The surface this nanobody covers is built from helices, with greasy leucine and isoleucine side chains set among charged glutamates and lysines. It belongs to a DUF3077 domain-containing protein from Pseudomonas abietaniphila. All structures and changes in binding here come from computation, not experiment.

Target: MVTLNEEPFLPSAALDAAEKALKNLRSCISPTQALHTSIAVEDTVKGLKLSGVITDEQAKRLYLLFETTLEIMLRDLAGKEDGPRQFP

Starting nanobody: QVQLVESGGGVVQPGRSLRLSCAASGSLSNILVMGWYRQAPGKQRELVASIVVGLGSKNYADSVKGRFTISRDNSKNTMYLQMNSLKPEDTAVYYCYARKYRDSDSDSLEPVNYWGQGTQVTVSS

The predicted pose of the binder on its target:
Amino acid sequence: MVTLNEEPFLPSAALDAAEKALKNLRSCISPTQALHTSIAVEDTVKGLKLSGVITDEQAKRLYLLFETTLEIMLRDLAGKEDGPRQFP
Amino acid sequence: QVQLVESGGGVVQPGRSLRLSCAASGSLSNILVMGWYRQAPGKQRELVASIVVGLGSKNYADSVKGRFTISRDNSKNTMYLQMNSLKPEDTAVYYCYARKYRDSDSDSLEPVNYWGQGTQVTVSS
């Protein structure tokens, strides 16, 4: 007797949306832009979950990826807005 | 699980100042960002000022740089927006805003973005 299991996988449309959202977030040049962009990213993941395109586990993984990305961006971009004062 | 209550709005003449306050309550241990949005009639809401809580860094929209100052008083769980040199184009409803980290154990549908109910600022002669 052969038992087959099929694991869920991320559909192409969800993968495309996630990759586009990640690229949009990583392209931000200021903390204000990154934060504002992240709201749309959160809404995208919520929409995929509510429509049943992704599972709860997949949604949690995407949220973690995007939150980690946002935190890195906020940290990295904060050092770029104003250089240290260097002129006497 | 975060409640935000704004105060300090009003009607003022151009060139005058106002100070907005935002009292925060509820589950506050996990806040990533606090800030201020505004929305004028017929326009999209915009982020005008923010603090990244862990870093303490402050960020401003270009339209308010040099005129507005965001600050926090952790002892009172209160955030402020000092608005100087007000212009008619600053007329809007101002919303207090908070962004939480998502808890790994939380429901995947639980929101991380929280807004207050808003306070009206009108700059008019």
């Amino acid at each position: 007797m052969v038992t087959l299991n099929e694991e869920p996988f991320l559909p192409s449309a969800a993968l495309d949306a996630a990759e586009k959202a990640l690229k949009n977030l990583r392209s931000c040049i200021s903390p204000t832009q990154a934060l504002h962009t992240s709201i749309a990213v959160e809404d995208t993941v919520k929409g995929l979950k509510l429509s049943g395109v992704i599972t709860d586990e997949q949604a949690k993984r995407l949220y973690l990826l995007f939150e980690t990305t946002l935190e890195i961006m906020l940290r990295d971009l904060a050092g770029k807005e104003d250089g240290p004062r260097q002129f006497p | 699980q975060v409640q935000l209550v704004e105060s300090g709005g009003g009607v003022v003449q151009p060139g005058r100042s106002l100070r907005l306050s935002c009292a925060a309550s509820g589950s506050l241990s996990n806040i990533l960002v606090m800030g201020w949005y505004r929305q004028a009639p017929g326009k999209q809401r915009e982020l005008v000022a923010s603090i990244v809580v862990g870093l303490g860094s402050k960020n401003y929209a270009d339209s308010v740089k040099g005129r507005f100052t965001i600050s926090r008083d952790n002892s009172k769980n209160t955030m402020y927006l000092q608005m100087n040199s007000l212009k008619p184009e600053d007329t809007a409803v101002y919303y207090c805003y908070a962004r939480k980290y998502r808890d790994s154990d939380s429901d995947s549908l639980e929101p991380v973005n929280y807004w207050g109910q808003g306070t009206q600022v009108t700059v008019s002669s």

Residues are numbered sequentially along each chain, without an antibody numbering scheme. Each variant is built from and compared with the reference, the best design so far.

## Phenylalanines and asparagines

What does L32F+Y101N+S108F+V112N do? In CDR1, L32 grazes target L70. In CDR3, Y101 lies against target E67 and hydrogen-bonds to E71, S108 bonds to target D56 and Y63, and V112 touches target E42.

By the model, this variant is far less likely to bind. It has no reliable pose, and no single substitution can be blamed.

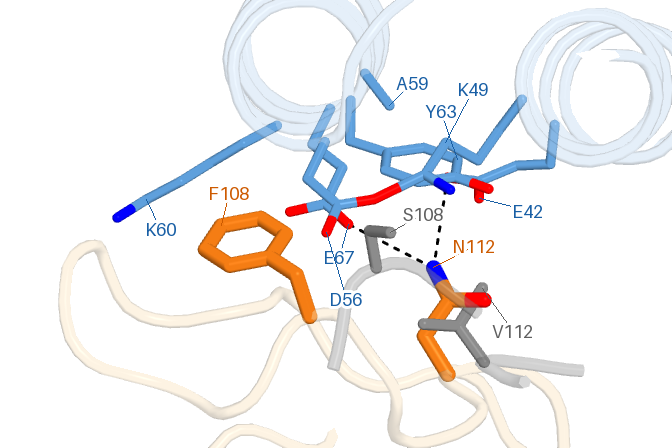
S108F and V112N near target E42, D56 and Y63, with old side chains gray, new ones orange and target residues blue. In every panel, a dashed line is a polar contact in that particular model; the text goes by what most predictions agree on, which may be fewer bonds.

## Added positive charge

How does S57T+Y101R+S108R+L109K fare? S57, in CDR2, brushes target A78. Y101 and S108 hydrogen-bond near the target's acidic groups, while L109 rests on target K49 and L50.

Predicted binding becomes much less likely, with no dependable pose. A lysine beside target K49 might be repelled, but the substitutions cannot be separated.

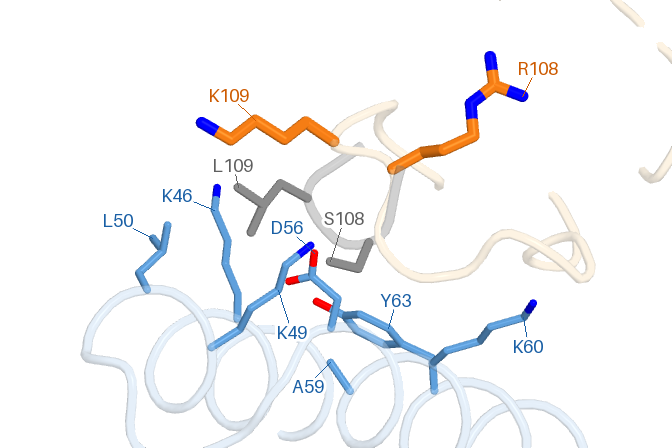
S108R and L109K near target K49, L50 and D56.

## Leucine at 101

What about Y101L alone, replacing the tyrosine that meets target E67 and E71?

The modelled chance of binding drops sharply, and no clear pose emerges. A purely greasy side chain may suit this charged patch poorly.

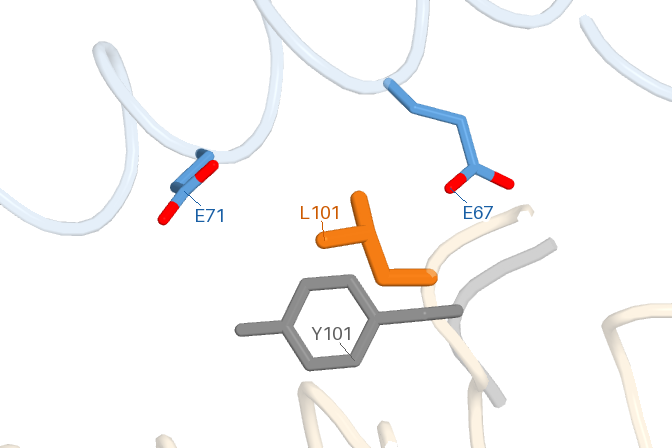
Y101L beside target E67 and E71.

## Alanine at 33

What happens when V33A shortens the CDR1 valine touching target L35?

The model finds this variant more likely to bind, and it becomes the reference. A33 still touches target L35. Binder R99 loses its hydrogen bond to target S38 but adds a salt bridge with E67 to the one with E42. The smaller side chain may let the surfaces settle together better.

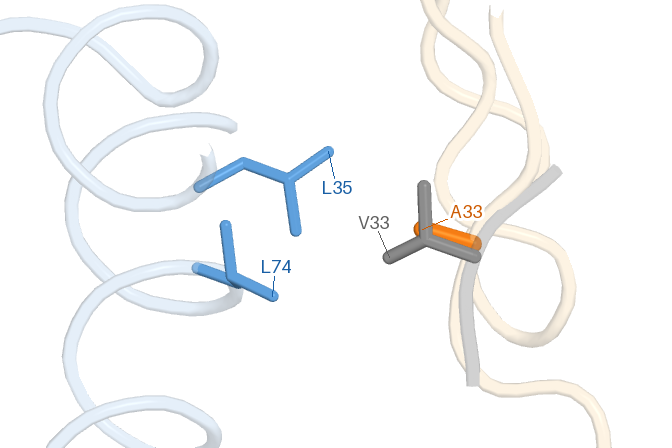
V33A near target L35 and L74.

## CDR2 and CDR3 together

Where does L55E+N59Y+Y97F+Y101G lead? In CDR2, L55 leans on target R75 and N59 on target P31. In CDR3, Y97 meets target I39 and Y101 meets target E71.

Binding is far less likely, by the model. The pose is unresolved, so contacts cannot identify the cause.

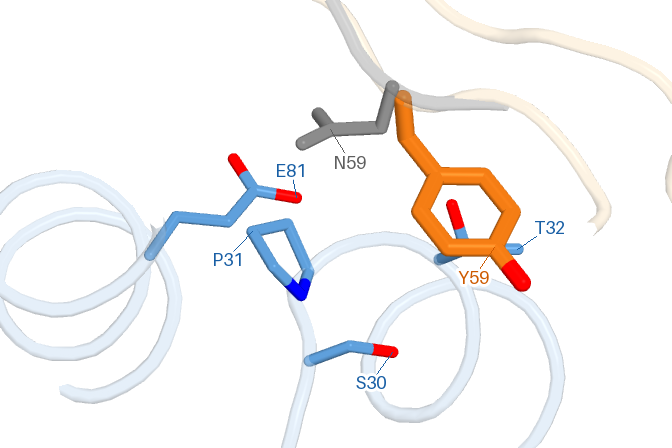
N59Y near target P31 and T32, with the variant overlaid on the earlier pose.

## Isoleucine at 109

Does L109I matter? This CDR3 leucine currently lies across target K49, D56, A59, K60 and Y63.

The variant is about as likely to bind in the model, so the reference stays. I109 instead touches target K46 and L50, and binder S108 regains a backbone hydrogen bond to target Y63. The loop seems to have comparable alternative arrangements.

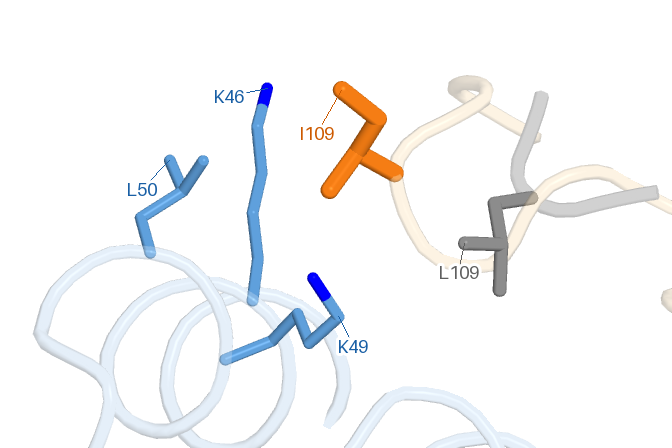
L109I near target K46, K49 and L50, with the old binder overlaid on the new pose.

## Leucine at 97

What follows from Y97L, which swaps the ring against target I39 for a branched chain?

The model rates binding much less likely. L97 still reaches target I39, though binder Y101 loses contact with target E71. Leucine may cover this hydrophobic spot less well than a broad ring.

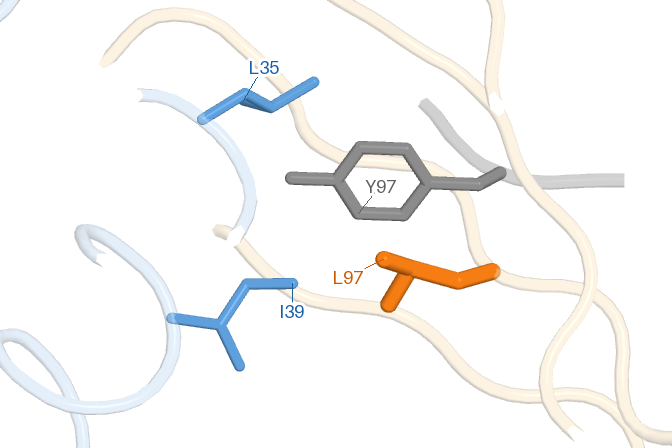
Y97L beside target L35 and I39.

## Serine at 99

How does the interface take R99S, at the CDR3 arginine bridging target E42 and E67?

The predicted likelihood of binding falls steeply, and no trustworthy pose remains. Serine has neither the reach nor the charge for those salt bridges, which probably explains it.

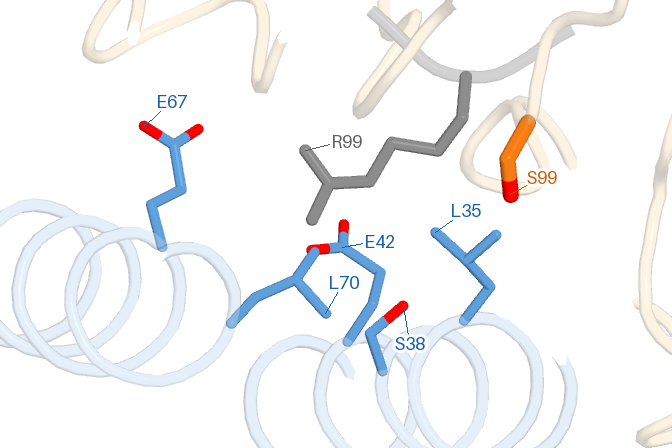
R99S near target S38, E42 and E67.

## Phenylalanine at 57

What does S57F make of a serine that only skims target A78?

This variant is far less likely to bind, by the model, although F57 contacts target A78 and D82. A bulky ring beside an aspartate may be a poor fit, but the contacts give no clear explanation.

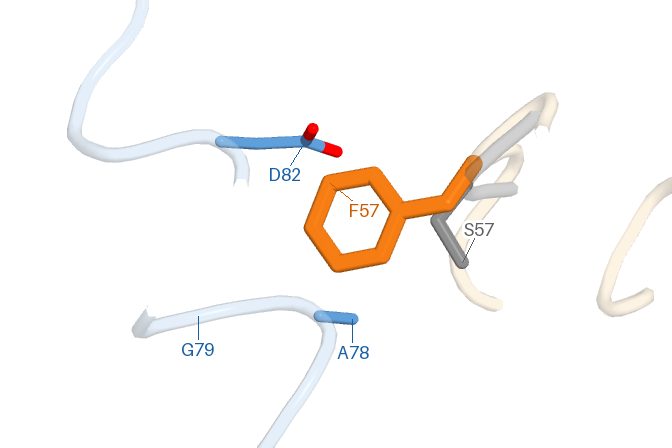
S57F near target A78, G79 and D82.

## Leucine at 33

And A33L, which enlarges the side chain facing target L35?

The model makes binding much less likely and cannot place the nanobody with confidence. Since alanine also beats valine, space here is probably tight.

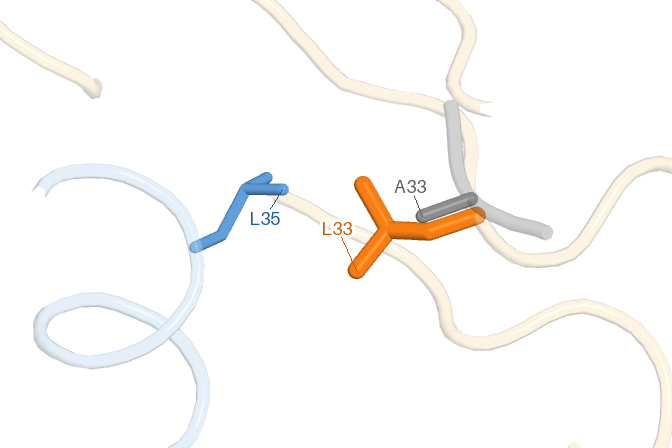
A33L beside target L35.

## Arginine at 97

What comes of Y97R, putting a charge where tyrosine meets target I39?

Binding becomes far less likely in the model. R97 touches target I39 and hydrogen-bonds to the backbone of L35, but the pose shifts, and binder V52 and N59 leave target L74 and P31. The charge plausibly suits this greasy spot badly.

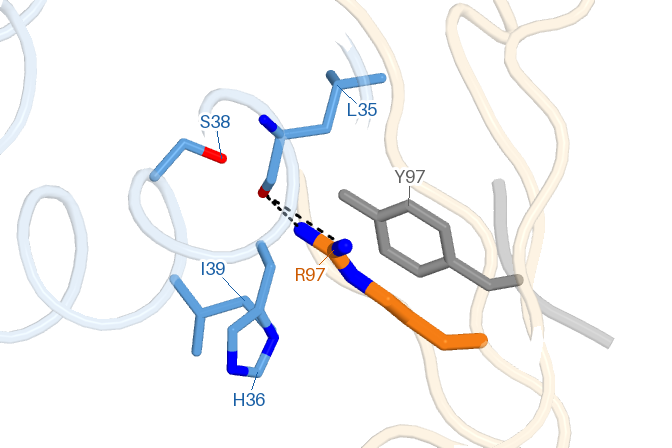
Y97R near target L35, H36 and I39.

## Valine at 108

What does S108V change, given that this serine has no consistent target contact in the reference?

By the model, the variant is more likely to bind, making it the new reference. V108 nestles among target K49, D56, A59, K60 and Y63, with a backbone hydrogen bond to Y63. Binder L109 moves toward target K46 and L50. The loop now offers hydrophobic side chains to both patches, a likely source of the gain.

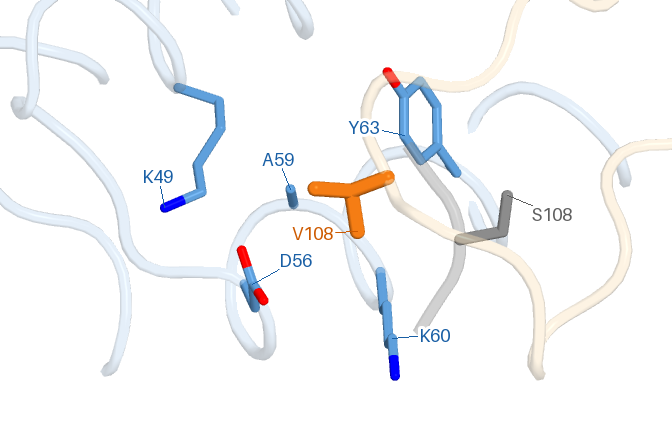
V108, from S108V, among target K49, A59, K60 and Y63, with the old binder overlaid on the new pose.

## Tryptophan and glutamate, in company

How about V52I+Y97W+Y101E+S106M? V52, in CDR2, touches target L74. Y97 meets target I39, Y101 meets target E71, and S106, in CDR3, grazes target K60.

The combination is more likely to bind, the model says, and takes over as reference. I52 stays on target L74, W97 lies against target L35, and M106 hardly reaches target K60. E101 sits near target E71, a normally unfavorable pairing of like charges. Larger hydrophobic groups may outweigh that, but no substitution can be credited individually.

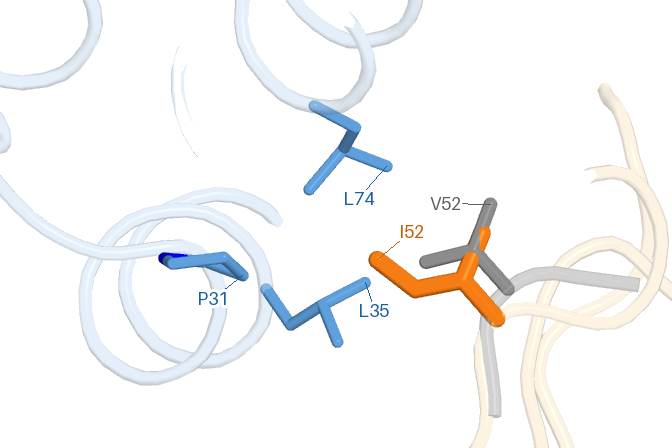
V52I near target P31, L35 and L74.

## Methionine at 99

What if R99M replaces the arginine paired with target E42 and E67 by a long, neutral chain?

The variant is much less likely to bind in the model, with no settled pose. Taken with serine, this suggests that length cannot replace charge.

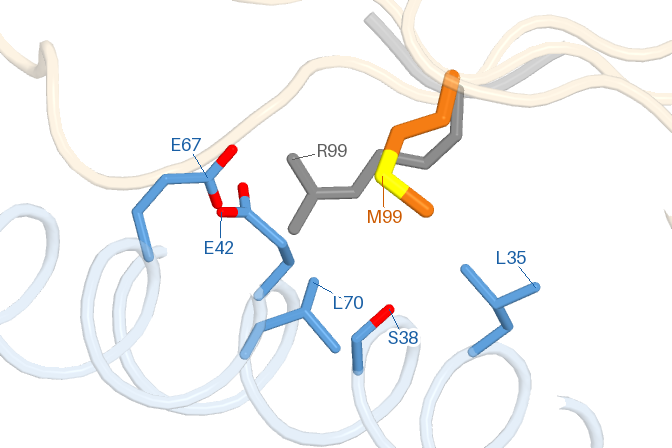
R99M near target E42 and E67, with the variant overlaid on the earlier pose.

## Aromatics and a methionine

What does A33W+R99Y+R102M+P111W bring? A33 touches target L35. R99 and R102, both in CDR3, engage target E42 and E67, and R102 also contacts target Y63. P111 has no regular partner.

The computed odds of binding plunge, and the pose is uncertain. Crowding at 33 and lost salt bridges are both plausible causes.

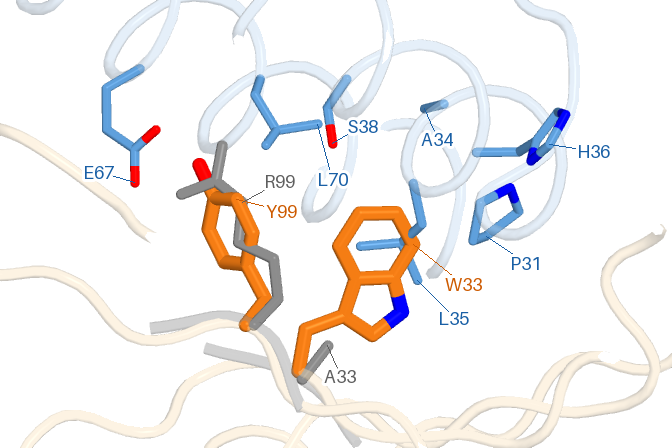
R99Y and A33W near target L35, S38 and E67, with the variant overlaid on the earlier pose.

## Proline at 102

What is the effect of R102P? This arginine forms a salt bridge with target E42, rests on Y63 and E67, and makes a backbone hydrogen bond to E67.

By the model, binding is far less likely. P102 merely touches target E67, and binder E101 now sits near that like charge. Proline lacks both a positive charge and a backbone NH, and either loss could matter.

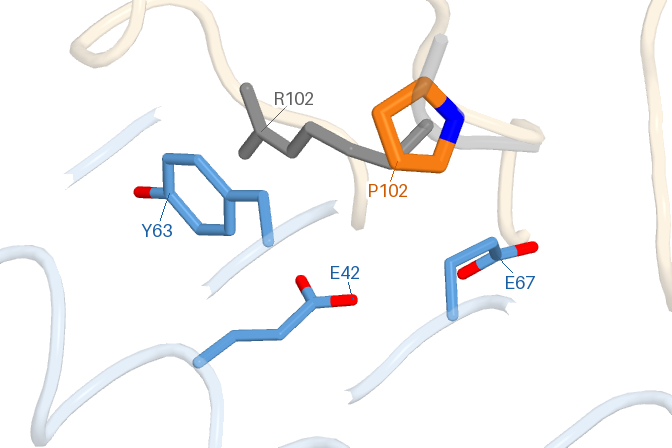
R102P near target E42, Y63 and E67.

## Threonine at 57

What does S57T do by itself, at the serine brushing target A78?

The modelled likelihood of binding is essentially unchanged, and the reference stands. T57 rests on target A78, and binder L32 picks up target E71. An extra methyl group apparently fits without adding much.

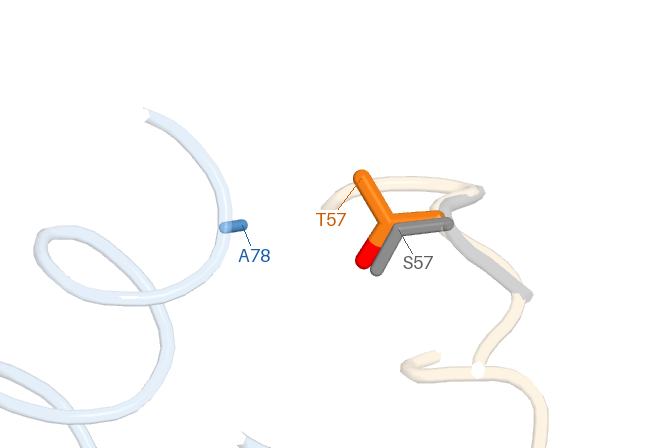
S57T beside target A78.

## A mixed set across two loops

How does L55Y+R99N+R102L+V112F play out? L55 leans on target R75, both arginines engage target E42 and E67, and V112 touches target E42.

The model judges it far less likely to bind. The nanobody adopts a different pose, with Y55 at target S12 and A13, N99 at target D43, and L102 and F112 around target A40. Losing the arginines probably unmoors it, though other changes may contribute.

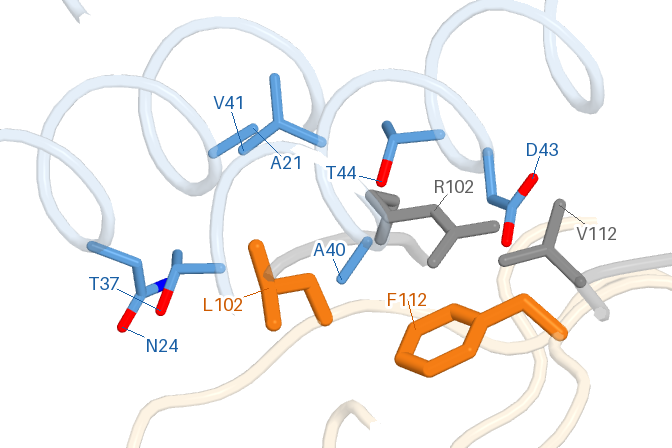
R102L and F112, from V112F, near target A21, A40 and D43, with the old binder overlaid on the new pose.

## What this target wants

The best design carries V33A+V52I+Y97W+Y101E+S106M+S108V. By the model, it has a well-defined interface and is far more likely to bind than the starting nanobody.

Final nanobody: QVQLVESGGGVVQPGRSLRLSCAASGSLSNILAMGWYRQAPGKQRELVASIIVGLGSKNYADSVKGRFTISRDNSKNTMYLQMNSLKPEDTAVYYCWARKERDSDMDVLEPVNYWGQGTQVTVSS

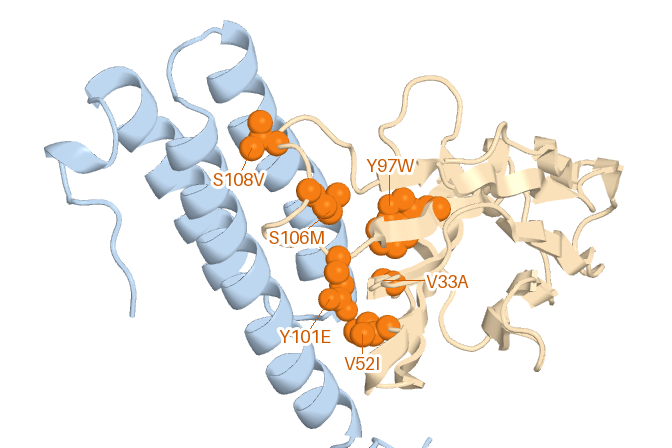
The final complex, with the target pale blue, the binder pale orange and side chains that differ from the start as orange spheres.

The predictions favor arginines at binder positions 99 and 102, facing target E42 and E67. Around target L35, they favor a small residue at 33 and an aromatic ring at 97. Valine at 108, with leucine at 109, suits the stretch around target K49, L50 and Y63, and isoleucine at 109 was comparable before that valine arrived. Binder I52 covers target L74, while framework Y37, L47 and W115, never varied, contact target T32, L35, H36 and I39.

The predictions argue against neutralizing either arginine, adding bulk at 33 or 57, and placing leucine or arginine at 97. Position 101 remains ambiguous: leucine fares badly, while glutamate appears only within a favorable combination and may not itself help.